The binder covers a strand-rich face of peptide deformylase from Gammaproteobacteria, an enzyme that trims the formyl group from newly made bacterial proteins. This face mixes greasy side chains with lysines, and one of its strands offers its backbone for pairing.

Target sequence: MAILEILKYPHTNLKKKVEKINIINNNIINITNSMIETMIHNNGIGLAAPQVNINKQIIVISINEKIKPLILINPIIILKKGITTNTEGCLSFPDVFVKVKRNKIIKVIFFDLNGKKNLFLADNLLSICIQHEIDHLNGITLYDKMSTLKKKLIQK

Starting binder sequence: QSLYLYFSFDDSKSLEENYKEFVKKVKEYLKEFLKQPFSDEFKKIILEFLFISFLDLYDRDERF

The predicted pose of the binder on its target:
Amino acid sequence: MAILEILKYPHTNLKKKVEKINIINNNIINITNSMIETMIHNNGIGLAAPQVNINKQIIVISINEKIKPLILINPIIILKKGITTNTEGCLSFPDVFVKVKRNKIIKVIFFDLNGKKNLFLADNLLSICIQHEIDHLNGITLYDKMSTLKKKLIQK
Amino acid sequence: QSLYLYFSFDDSKSLEENYKEFVKKVKEYLKEFLKQPFSDEFKKIILEFLFISFLDLYDRDERF
């Protein structure tokens, strides 16, 4: 069990589009379990592999302590409906909060750690969290969601 | 408070068995979804897309 270092803005590896996982082996399982422990240790509700300097399409989501973390490997959003605006934080942007428009309802397909195909339809917070973490897999962060003014304020 | 539908395709089961399990999950989701304060038009759109979702998952391996 390992707590991983979380990359912080302006680390350039946060800007990288990461690779699909072709084979789910013990290394992927170990990375995913370490990501879960890292997310929980830092009181996060979501973590994407690029935030811990892993160039793989892995997301973990924990909405509350009663639900086991959701693990998404190679996730693809195949339905987007509605708009909701919410204030988002990110473990890679300490003390920064951004109002972001997201789709209110999404349908996402992905693989689990057993290599099985999964479908997840979610609204509201779960929809927002999954969209946020999928952005990380494409090198998109809260920095890209900020106004020009807010970008200038955090670059000092 | 998020509402969700979670379905895992079981490769050890037939297509029909997987579809029956999917329908069971959809029915559970709909019991709560129809209570939400969405417009009737929005609810109708979501209902139509729920059953297409099984085919999206079944047919799509190369999208991963």
């Amino acid at each position: 069990m390992a707590i991983l270092e979380i990359l912080k803005y302006p680390h350039t590896n946060l800007k990288k589009k990461v690779e699909k996982i072709n084979i789910i082996n013990n290394n992927i399982i170990n990375i995913t379990n370490s990501m879960i422990e890292t997310m929980i240790h830092n009181n996060g509700i979501g973590l994407a592999a690029p935030q811990v300097n892993i160039n793989k399409q892995i997301i973990v989501i924990s909405i509350n302590e009663k639900i086991k973390p959701l693990i998404l490997i190679n996730p693809i959003i195949i339905l987007k409906k509605g708009i909701t605006t919410n204030t988002e934080g990110c473990l890679s942007f300490p003390d920064v909060f951004v109002k972001v428009k997201r789709n209110k309802i999404i349908k996402v397909i992905f693989f689990d750690l057993n290599g099985k195909k999964n479908l997840f339809l979610a609204d509201n917070l779960l929809s927002i969290c999954i969209q946020h973490e999928i952005d990380h897999l494409n090198g998109i962060t809260l920095y890209d969601k900020m106004s020009t003014l807010k970008k200038k304020l955090i670059q000092k | 408070q998020s509402l969700y539908l979670y379905f895992s395709f079981d490769d050890s089961k037939s297509l029909e068995e997987n579809y029956k399990e999917f329908v069971k999950k959809v029915k559970e989701y709909l019991k709560e979804f129809l209570k939400q304060p969405f417009s009737d038009e929005f609810k109708k759109i979501i209902l139509e897309f729920l059953f297409i979702s099984f085919l999206d998952l079944y047919d799509r391996d190369e999208r991963f």

In the starting design, the binder's first strand (residues 3 to 8) runs along target residues 117 to 123, with backbone hydrogen bonds to Asp123, Leu121, Leu119 and Lys117. Its second helix (roughly residues 42 to 63) lies over target residues such as Leu79, Lys81, Ile105, Lys107 and Ile109, and the binder's final residue, Phe64, reaches Phe110 and Phe111. Every structure and every binding outcome below is computed; none of these binders has been made or tested.

Step 1 makes four replacements in the first strand: Leu3 to His, Leu5 to Phe, Tyr6 to Gln and Ser8 to Thr. Leu3 and Leu5 hold the target through backbone bonds to Asp123 and Leu121. Tyr6 packs on Leu70, Phe110, Asn118 and Phe120, and Ser8 hydrogen-bonds to Asn118. Assessed for binding to the target, the variant is predicted to bind more strongly than the starting design, and it becomes the best design so far. The backbone bonds remain, and His3 adds a bond to Asp123. Gln6 bonds to Asn118 and keeps Phe120, while Thr8 keeps its bond and also packs on Lys116. Polar side chains probably suit Asn118 and Asp123, though the four effects cannot be separated.

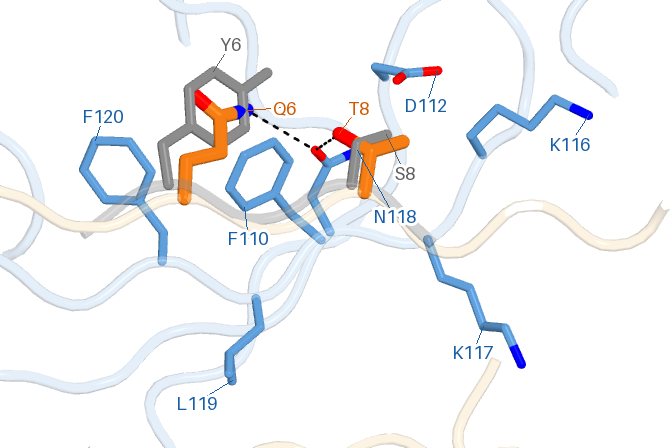
Tyr6 to Gln and Ser8 to Thr near target residues Asn118, Phe120 and Lys116, with the old side chains in gray, the new ones in orange and the target's residues in blue. Dashes in these pictures mark polar contacts in a single prediction; some don't hold up in repeat predictions, and the text doesn't count them.

Step 2 combines Val23 to Ala with Phe42 to Tyr. Val23, on the first helix, has no steady contact with the target; Phe42, on the second, packs on Ile105. Once both replacements are made, the modelled interaction with the target is strengthened, and the pair is carried forward. Ala23 still touches nothing. Tyr42 stays on Ile105 and gains a hydrogen bond to Asp123, so the likely benefit is a polar group added to a ring that already fits, although Ala23 is not ruled out as a contributor.

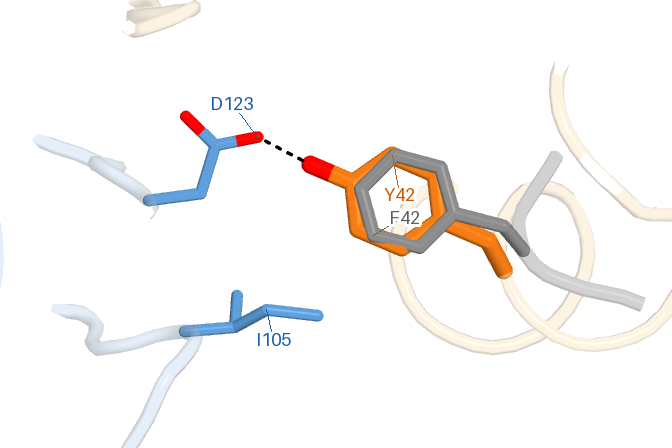
Phe42 to Tyr beside target residues Ile105 and Asp123.

Step 3 brings His3 to Asn, Gln6 to Tyr, Tyr42 to Phe and Ile45 to Asp. His3 bonds to Asp123 through its backbone, Gln6 bonds to Asn118 and packs on Phe120, Tyr42 bonds to Asp123, and Ile45 packs on Lys81 and Ile105. With these four in place, the binder is predicted to bind the target far less readily, so the best design so far stands. Asn3 keeps the backbone bonds, and Tyr6 gains contact with Phe110. Phe42 loses its bond to Asp123. Asp45 forms a salt bridge with Lys81 but leaves Ile105; perhaps the new charge does not repay the lost greasy contact.

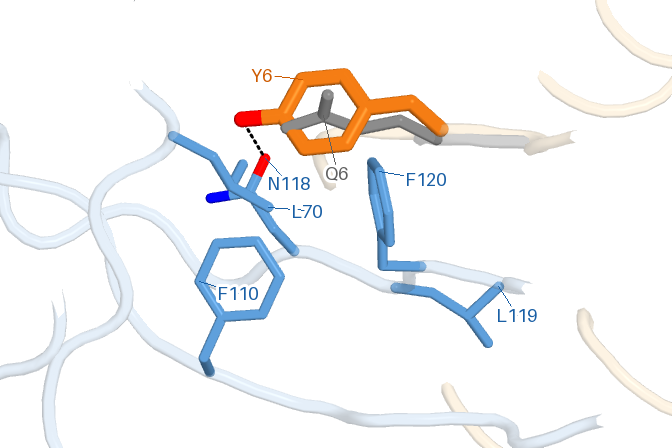
Gln6 to Tyr near target residues Phe110, Asn118 and Phe120.

Step 4 pairs Asp10 to Glu with Phe49 to Leu. Asp10 forms a salt bridge with Lys116. Phe49 spreads over Leu79, Lys80, Ile105, Ile106, Lys107 and Leu121, and its backbone bonds to Lys107. For these two replacements against the target, the prediction is favorable, and both are kept. Glu10 holds the salt bridge and also packs on Lys116. Leu49 keeps the backbone bond but touches only Leu79 and Leu121, while the binder's Ile46 gains Ile105 and its Leu57 gains Ile109. A smaller side chain at 49 may let its neighbors settle closer.

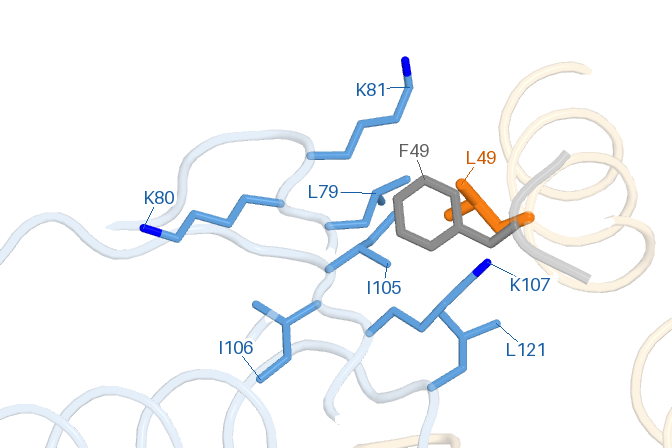
Phe49 to Leu near target residues Leu79, Ile105, Lys107 and Leu121.

Step 5 makes Gln1 to Met, Tyr4 to Ala, Phe5 to Arg and Phe9 to Val. Gln1 bonds through its backbone to Asn124, and Tyr4 packs on Phe120, Ala122 and Leu126. Phe5 packs on Leu119 and pairs with Leu121, and Phe9 pairs with Lys117 and packs on it. The assessed variant is predicted to bind far less strongly than the best design so far, which is retained. Arg5 gains a salt bridge with Asp123, and Val9 keeps both of its contacts. Met1 and Ala4 touch nothing steadily, and neighboring Ser2 loses its bonds to the target's backbone. Ala4 is probably too small to cover the greasy patch that Tyr4 fills.

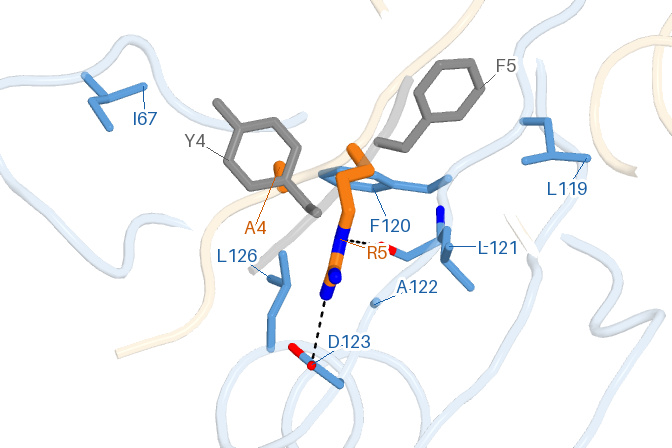
Tyr4 to Ala and Phe5 to Arg near target residues Phe120, Leu121, Asp123 and Leu126.

Step 6 changes the second helix: Tyr42 to His, Leu57 to Phe, Tyr58 to Met and Arg63 to Glu. Tyr42 packs on Ile105 and bonds to Asp123. Leu57 packs on Ile109, Lys117, Asn118 and Leu119, and the backbones of Leu57 and Tyr58 both bond to Lys117. Arg63 packs on Phe111 and bonds to the backbone of Gly115. Once these are made, the interaction is predicted to be severely undermined, and none is kept. His42 retains its bond, but Phe57 loses Ile109 and both backbone bonds to Lys117 vanish. Glu63 makes only faint contact. The lost polar bonds may matter, though no single replacement can be blamed.

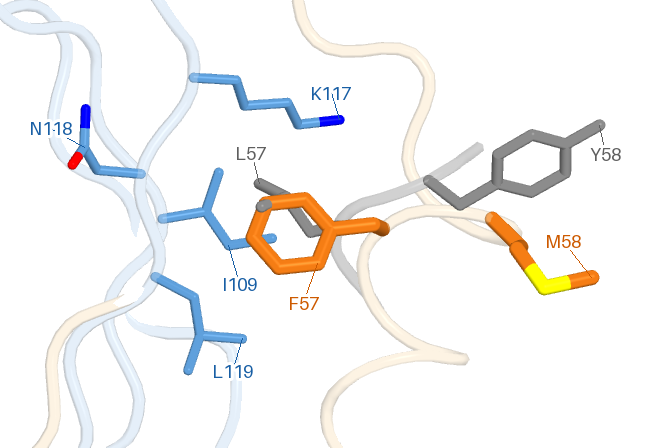
Leu57 to Phe and Tyr58 to Met near target residues Ile109, Lys117, Asn118 and Leu119.

Step 7 joins Leu50 to Tyr with Arg60 to His. Leu50 packs on Leu121; Arg60 packs on Ile78 and Ile109 and bonds through its backbone to Lys117. Carrying both, the binder is now expected to bind the target far less readily, and the best design so far is unchanged. Tyr50 still meets Leu121, and His60 still meets both isoleucines but loses the backbone bond. The binder's Leu57 also loses Ile109, while its Asp61 gains a salt bridge with Lys117. One possibility is that the bulkier Tyr50 disturbs the packing around it.

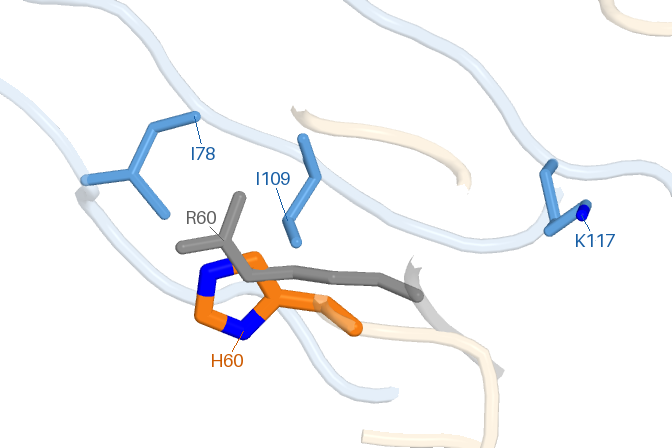
Arg60 to His near target residues Ile78, Ile109 and Lys117.

Step 8 tries Arg63 to Ser and Phe64 to Gln at the binder's end. Arg63 packs on Phe111 and bonds to the backbone of Gly115; Phe64 packs on Ile76, Ile109, Phe110, Phe111 and Lys117. Against the target, the pair is predicted to be unfavorable, and it is dropped. Ser63 only grazes Lys20, and Gln64 has no steady contact. A polar side chain is likely a poor match for a patch this greasy.

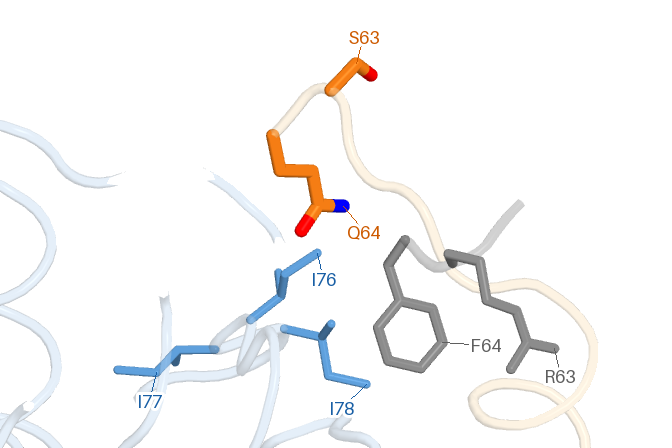
Arg63 to Ser and Phe64 to Gln near target residues Ile76, Ile77 and Ile78, with the old binder laid onto the new pose.

Step 9 makes Ile46 to Leu and Arg60 to Met. Ile46 packs on Ile105 and Leu121; Arg60 packs on Ile78 and Ile109, with a backbone bond to Lys117. When its binding is assessed, this variant is predicted to bind more strongly than the best design so far and takes its place. Leu46 keeps only Ile105. Met60 packs on Ile109, Lys117 and Leu119, and the binder's Asp11 gains a salt bridge with Lys117. An uncharged, greasy side chain at 60 plausibly suits this spot better than a positive one beside a lysine, but the share due to Leu46 is unknown.

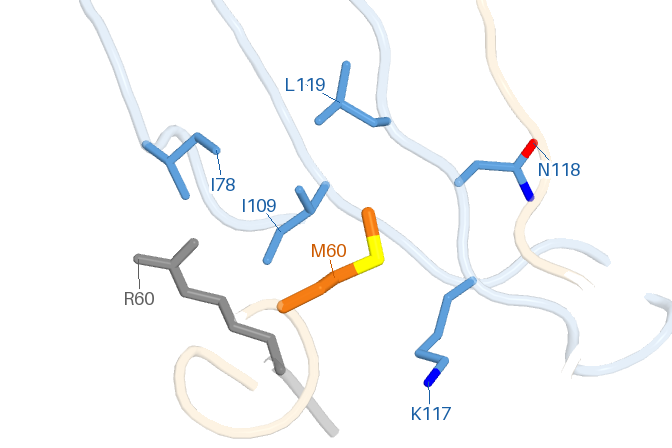
Arg60 to Met near target residues Ile109, Lys117 and Leu119.

Step 10 combines Tyr19 to Phe with Leu57 to Thr. Tyr19 has no steady contact, and Leu57 now only brushes Leu119. Once both are made, the interaction is predicted to be much weakened, and neither is kept. Phe19 still touches nothing, while Thr57 actually gains packing on Ile109. Elsewhere, Asp11 loses its salt bridge with Lys117, and Leu49 loses Lys81 and Ile105. The contacts at the replaced positions do not explain the size of the drop.

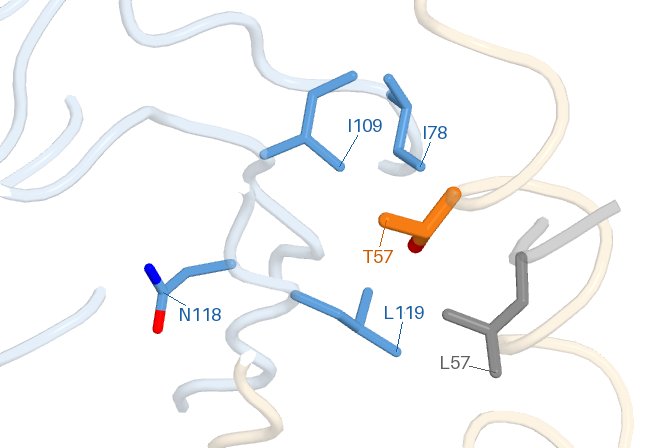
Leu57 to Thr near target residues Ile109 and Leu119.

Step 11 makes Phe5 to Met and Thr8 to Gln. Phe5 pairs with the backbone of Leu121; Thr8 packs on Lys116 and Asn118 and bonds to Asn118. With this pair, the binder is predicted to bind the target less readily, so the best design so far remains. Met5 keeps its pairing. Gln8 bonds to Asp112 instead of Asn118, and still packs on Lys116 and Asn118. The exchange of one polar partner for another may be a poor one, but the contacts leave this open.

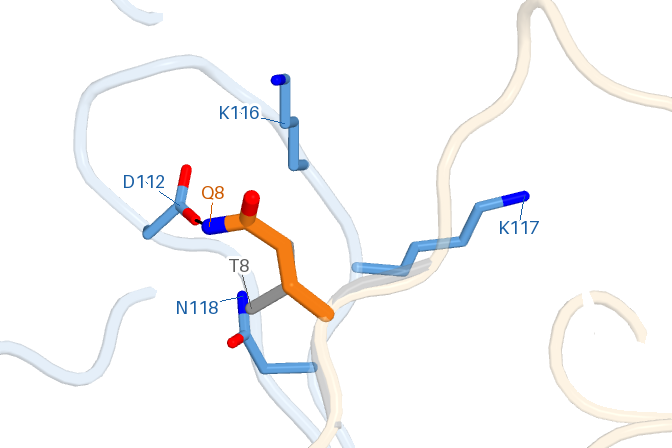
Thr8 to Gln near target residues Asp112, Lys116 and Asn118.

Step 12 sets Lys20 to Glu beside Phe64 to Gln. Lys20 touches nothing steadily; Phe64 packs on Ile109, Phe110, Phe111 and Lys117. Against the target, the two together are predicted to be highly unfavorable, and they are not adopted. Glu20 also makes no contact, and Gln64 keeps only Phe111. Asp11 loses its salt bridge as well. Losing a greasy ring from a greasy patch is the likeliest cause, though the charge reversal at 20 may contribute.

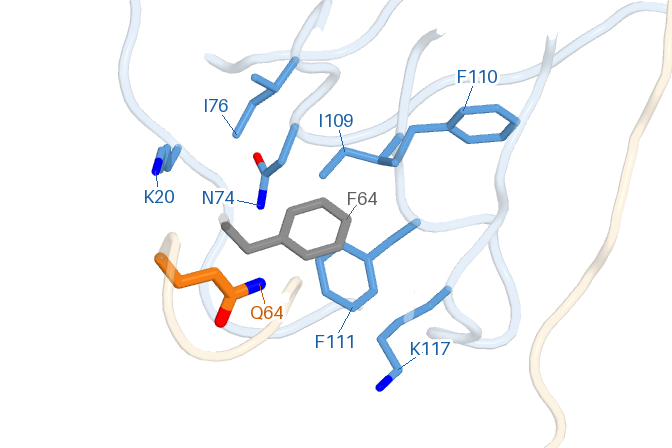
Phe64 to Gln near target residues Ile109, Phe110, Phe111 and Lys117.

Step 13 makes Phe7 to Ser, Thr8 to Asn, Tyr42 to Thr and Arg63 to Trp. Phe7 pairs with the backbone of Leu119, and Thr8 bonds to Asn118. Tyr42 packs on Lys104 and Ile105 and bonds to Asp123, and Arg63 packs on Ile78. The assessed variant is predicted to bind far less strongly than the best design so far, which stays. The model cannot settle on how this binder sits, so its new contacts cannot be read, nor can the loss be traced to any one replacement.

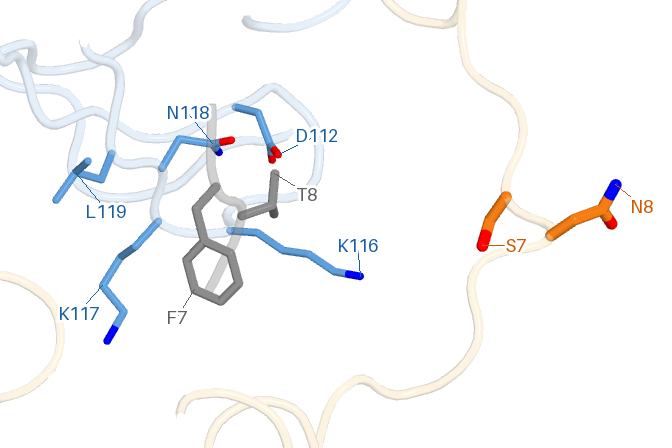
Phe7 to Ser and Thr8 to Asn near target residues Lys116, Asn118 and Leu119, with the variant laid onto the earlier design's pose.

Step 14 brings Asp56 to Glu, Met60 to Phe, Arg63 to Thr and Phe64 to Gln. Asp56 packs on Ile78 and forms a salt bridge with Lys107. Met60 packs on Ile109, Lys117 and Leu119, Arg63 on Ile78, and Phe64 on Ile109, Phe110, Phe111 and Lys117. After these replacements, the modelled interaction is badly undermined, and all four are set aside. Glu56 keeps both contacts. Phe60 gives up Leu119 for Ile76, Thr63 touches nothing, and Gln64 is left with a backbone bond to Lys20. The loss of greasy contact at 64 is a plausible contributor.

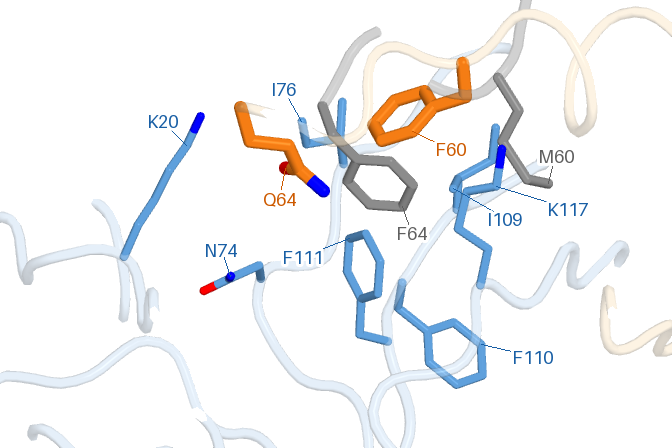
Met60 to Phe and Phe64 to Gln near target residues Lys20, Ile76, Ile109 and Phe111.

Step 15 pairs Tyr4 to Leu with Arg63 to Trp. Tyr4 packs on Phe120, Ala122 and Leu126; Arg63 packs on Ile78. So altered, the binder is predicted to bind the target far less readily, and the best design so far holds. Leu4 keeps Phe120 and Leu126 but loses Ala122, while Trp63 adds Ile109 to Ile78. Asp11 again loses its salt bridge with Lys117. Leu4 is greasy but lacks the aromatic ring, which may be what this spot rewards.

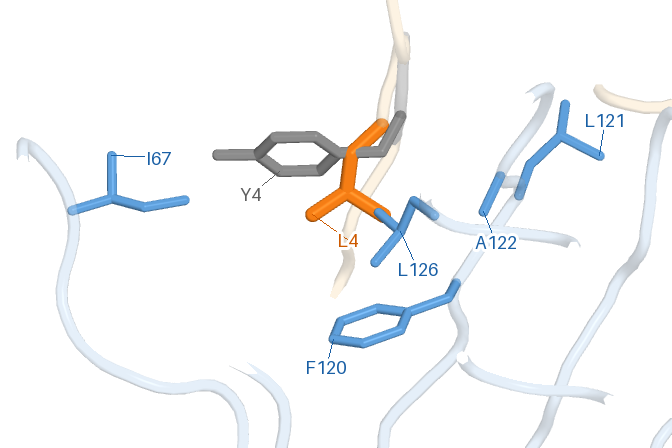
Tyr4 to Leu near target residues Phe120, Ala122 and Leu126.

Step 16 joins Leu57 to Thr with Phe64 to Gln. Leu57 brushes Leu119, and Phe64 packs on Ile109, Phe110, Phe111 and Lys117. Against the target, the predicted effect is strongly unfavorable, and neither is adopted. Thr57 gains Ile109 and a backbone bond to Lys117, but Gln64 touches only Ile76, and Asp11's salt bridge is gone. The gains at 57 evidently do not offset the other changes, of which the lost ring at 64 is the plainest.

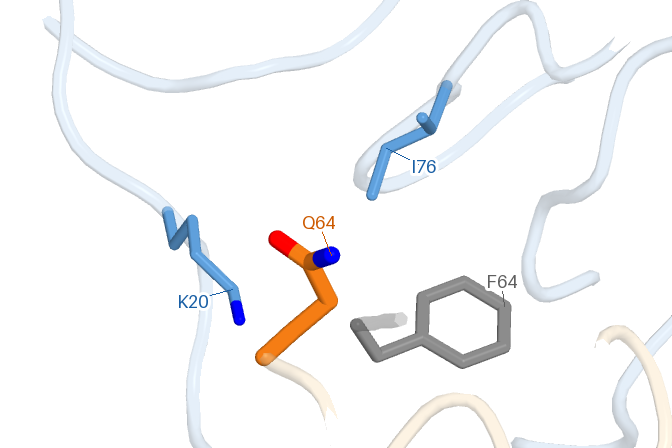
Phe64 to Gln near target residues Lys20 and Ile76, with the old binder laid onto the new pose.

The best design overall is the one reached at step 9, predicted to bind far more strongly than the starting design.

Final binder sequence: QSHYFQFTFEDSKSLEENYKEFAKKVKEYLKEFLKQPFSDEYKKILLELLFISFLDLYDMDERF

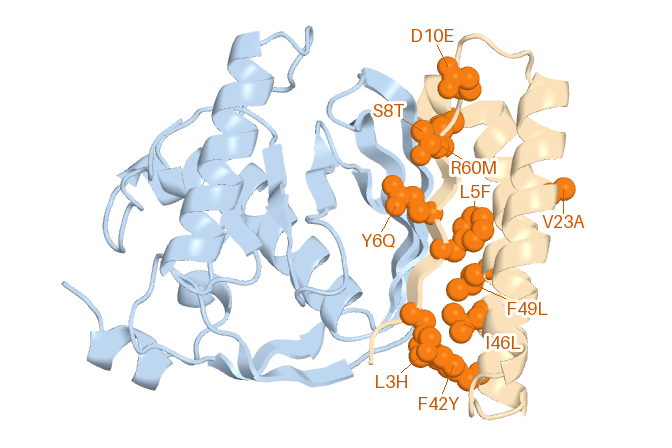
The whole final complex, with the target in pale blue, the binder in pale orange and the side chains that differ from the start as orange spheres.

The predictions favor a binder that meets this target in two ways. Its first strand pairs with the backbone of residues 117 to 123, with an aromatic Tyr4 over Phe120, Ala122 and Leu126; both Ala and Leu there accompany large predicted losses. Gln6 and Thr8 give Asn118 polar partners, and acidic residues at 10 and 11 answer Lys116 and Lys117.

The second helix wants Tyr42, which combines a ring on Ile105 with a bond to Asp123, and greasy side chains of moderate size at 45, 46, 49, 50 and 60. Asp56 answers Lys107. At the end, Phe64 belongs on the patch of Ile109, Phe110 and Phe111: Gln there appears in four losing combinations, though never alone.

What to avoid, on these predictions, is a polar side chain at 64, a small one at 4, and a charge at 45 that costs greasy contact, even when it gains a salt bridge. Leu57 and Arg63 are also best left alone, although the contacts do not fully say why. Since every step joins several replacements, these preferences are leads to test one at a time.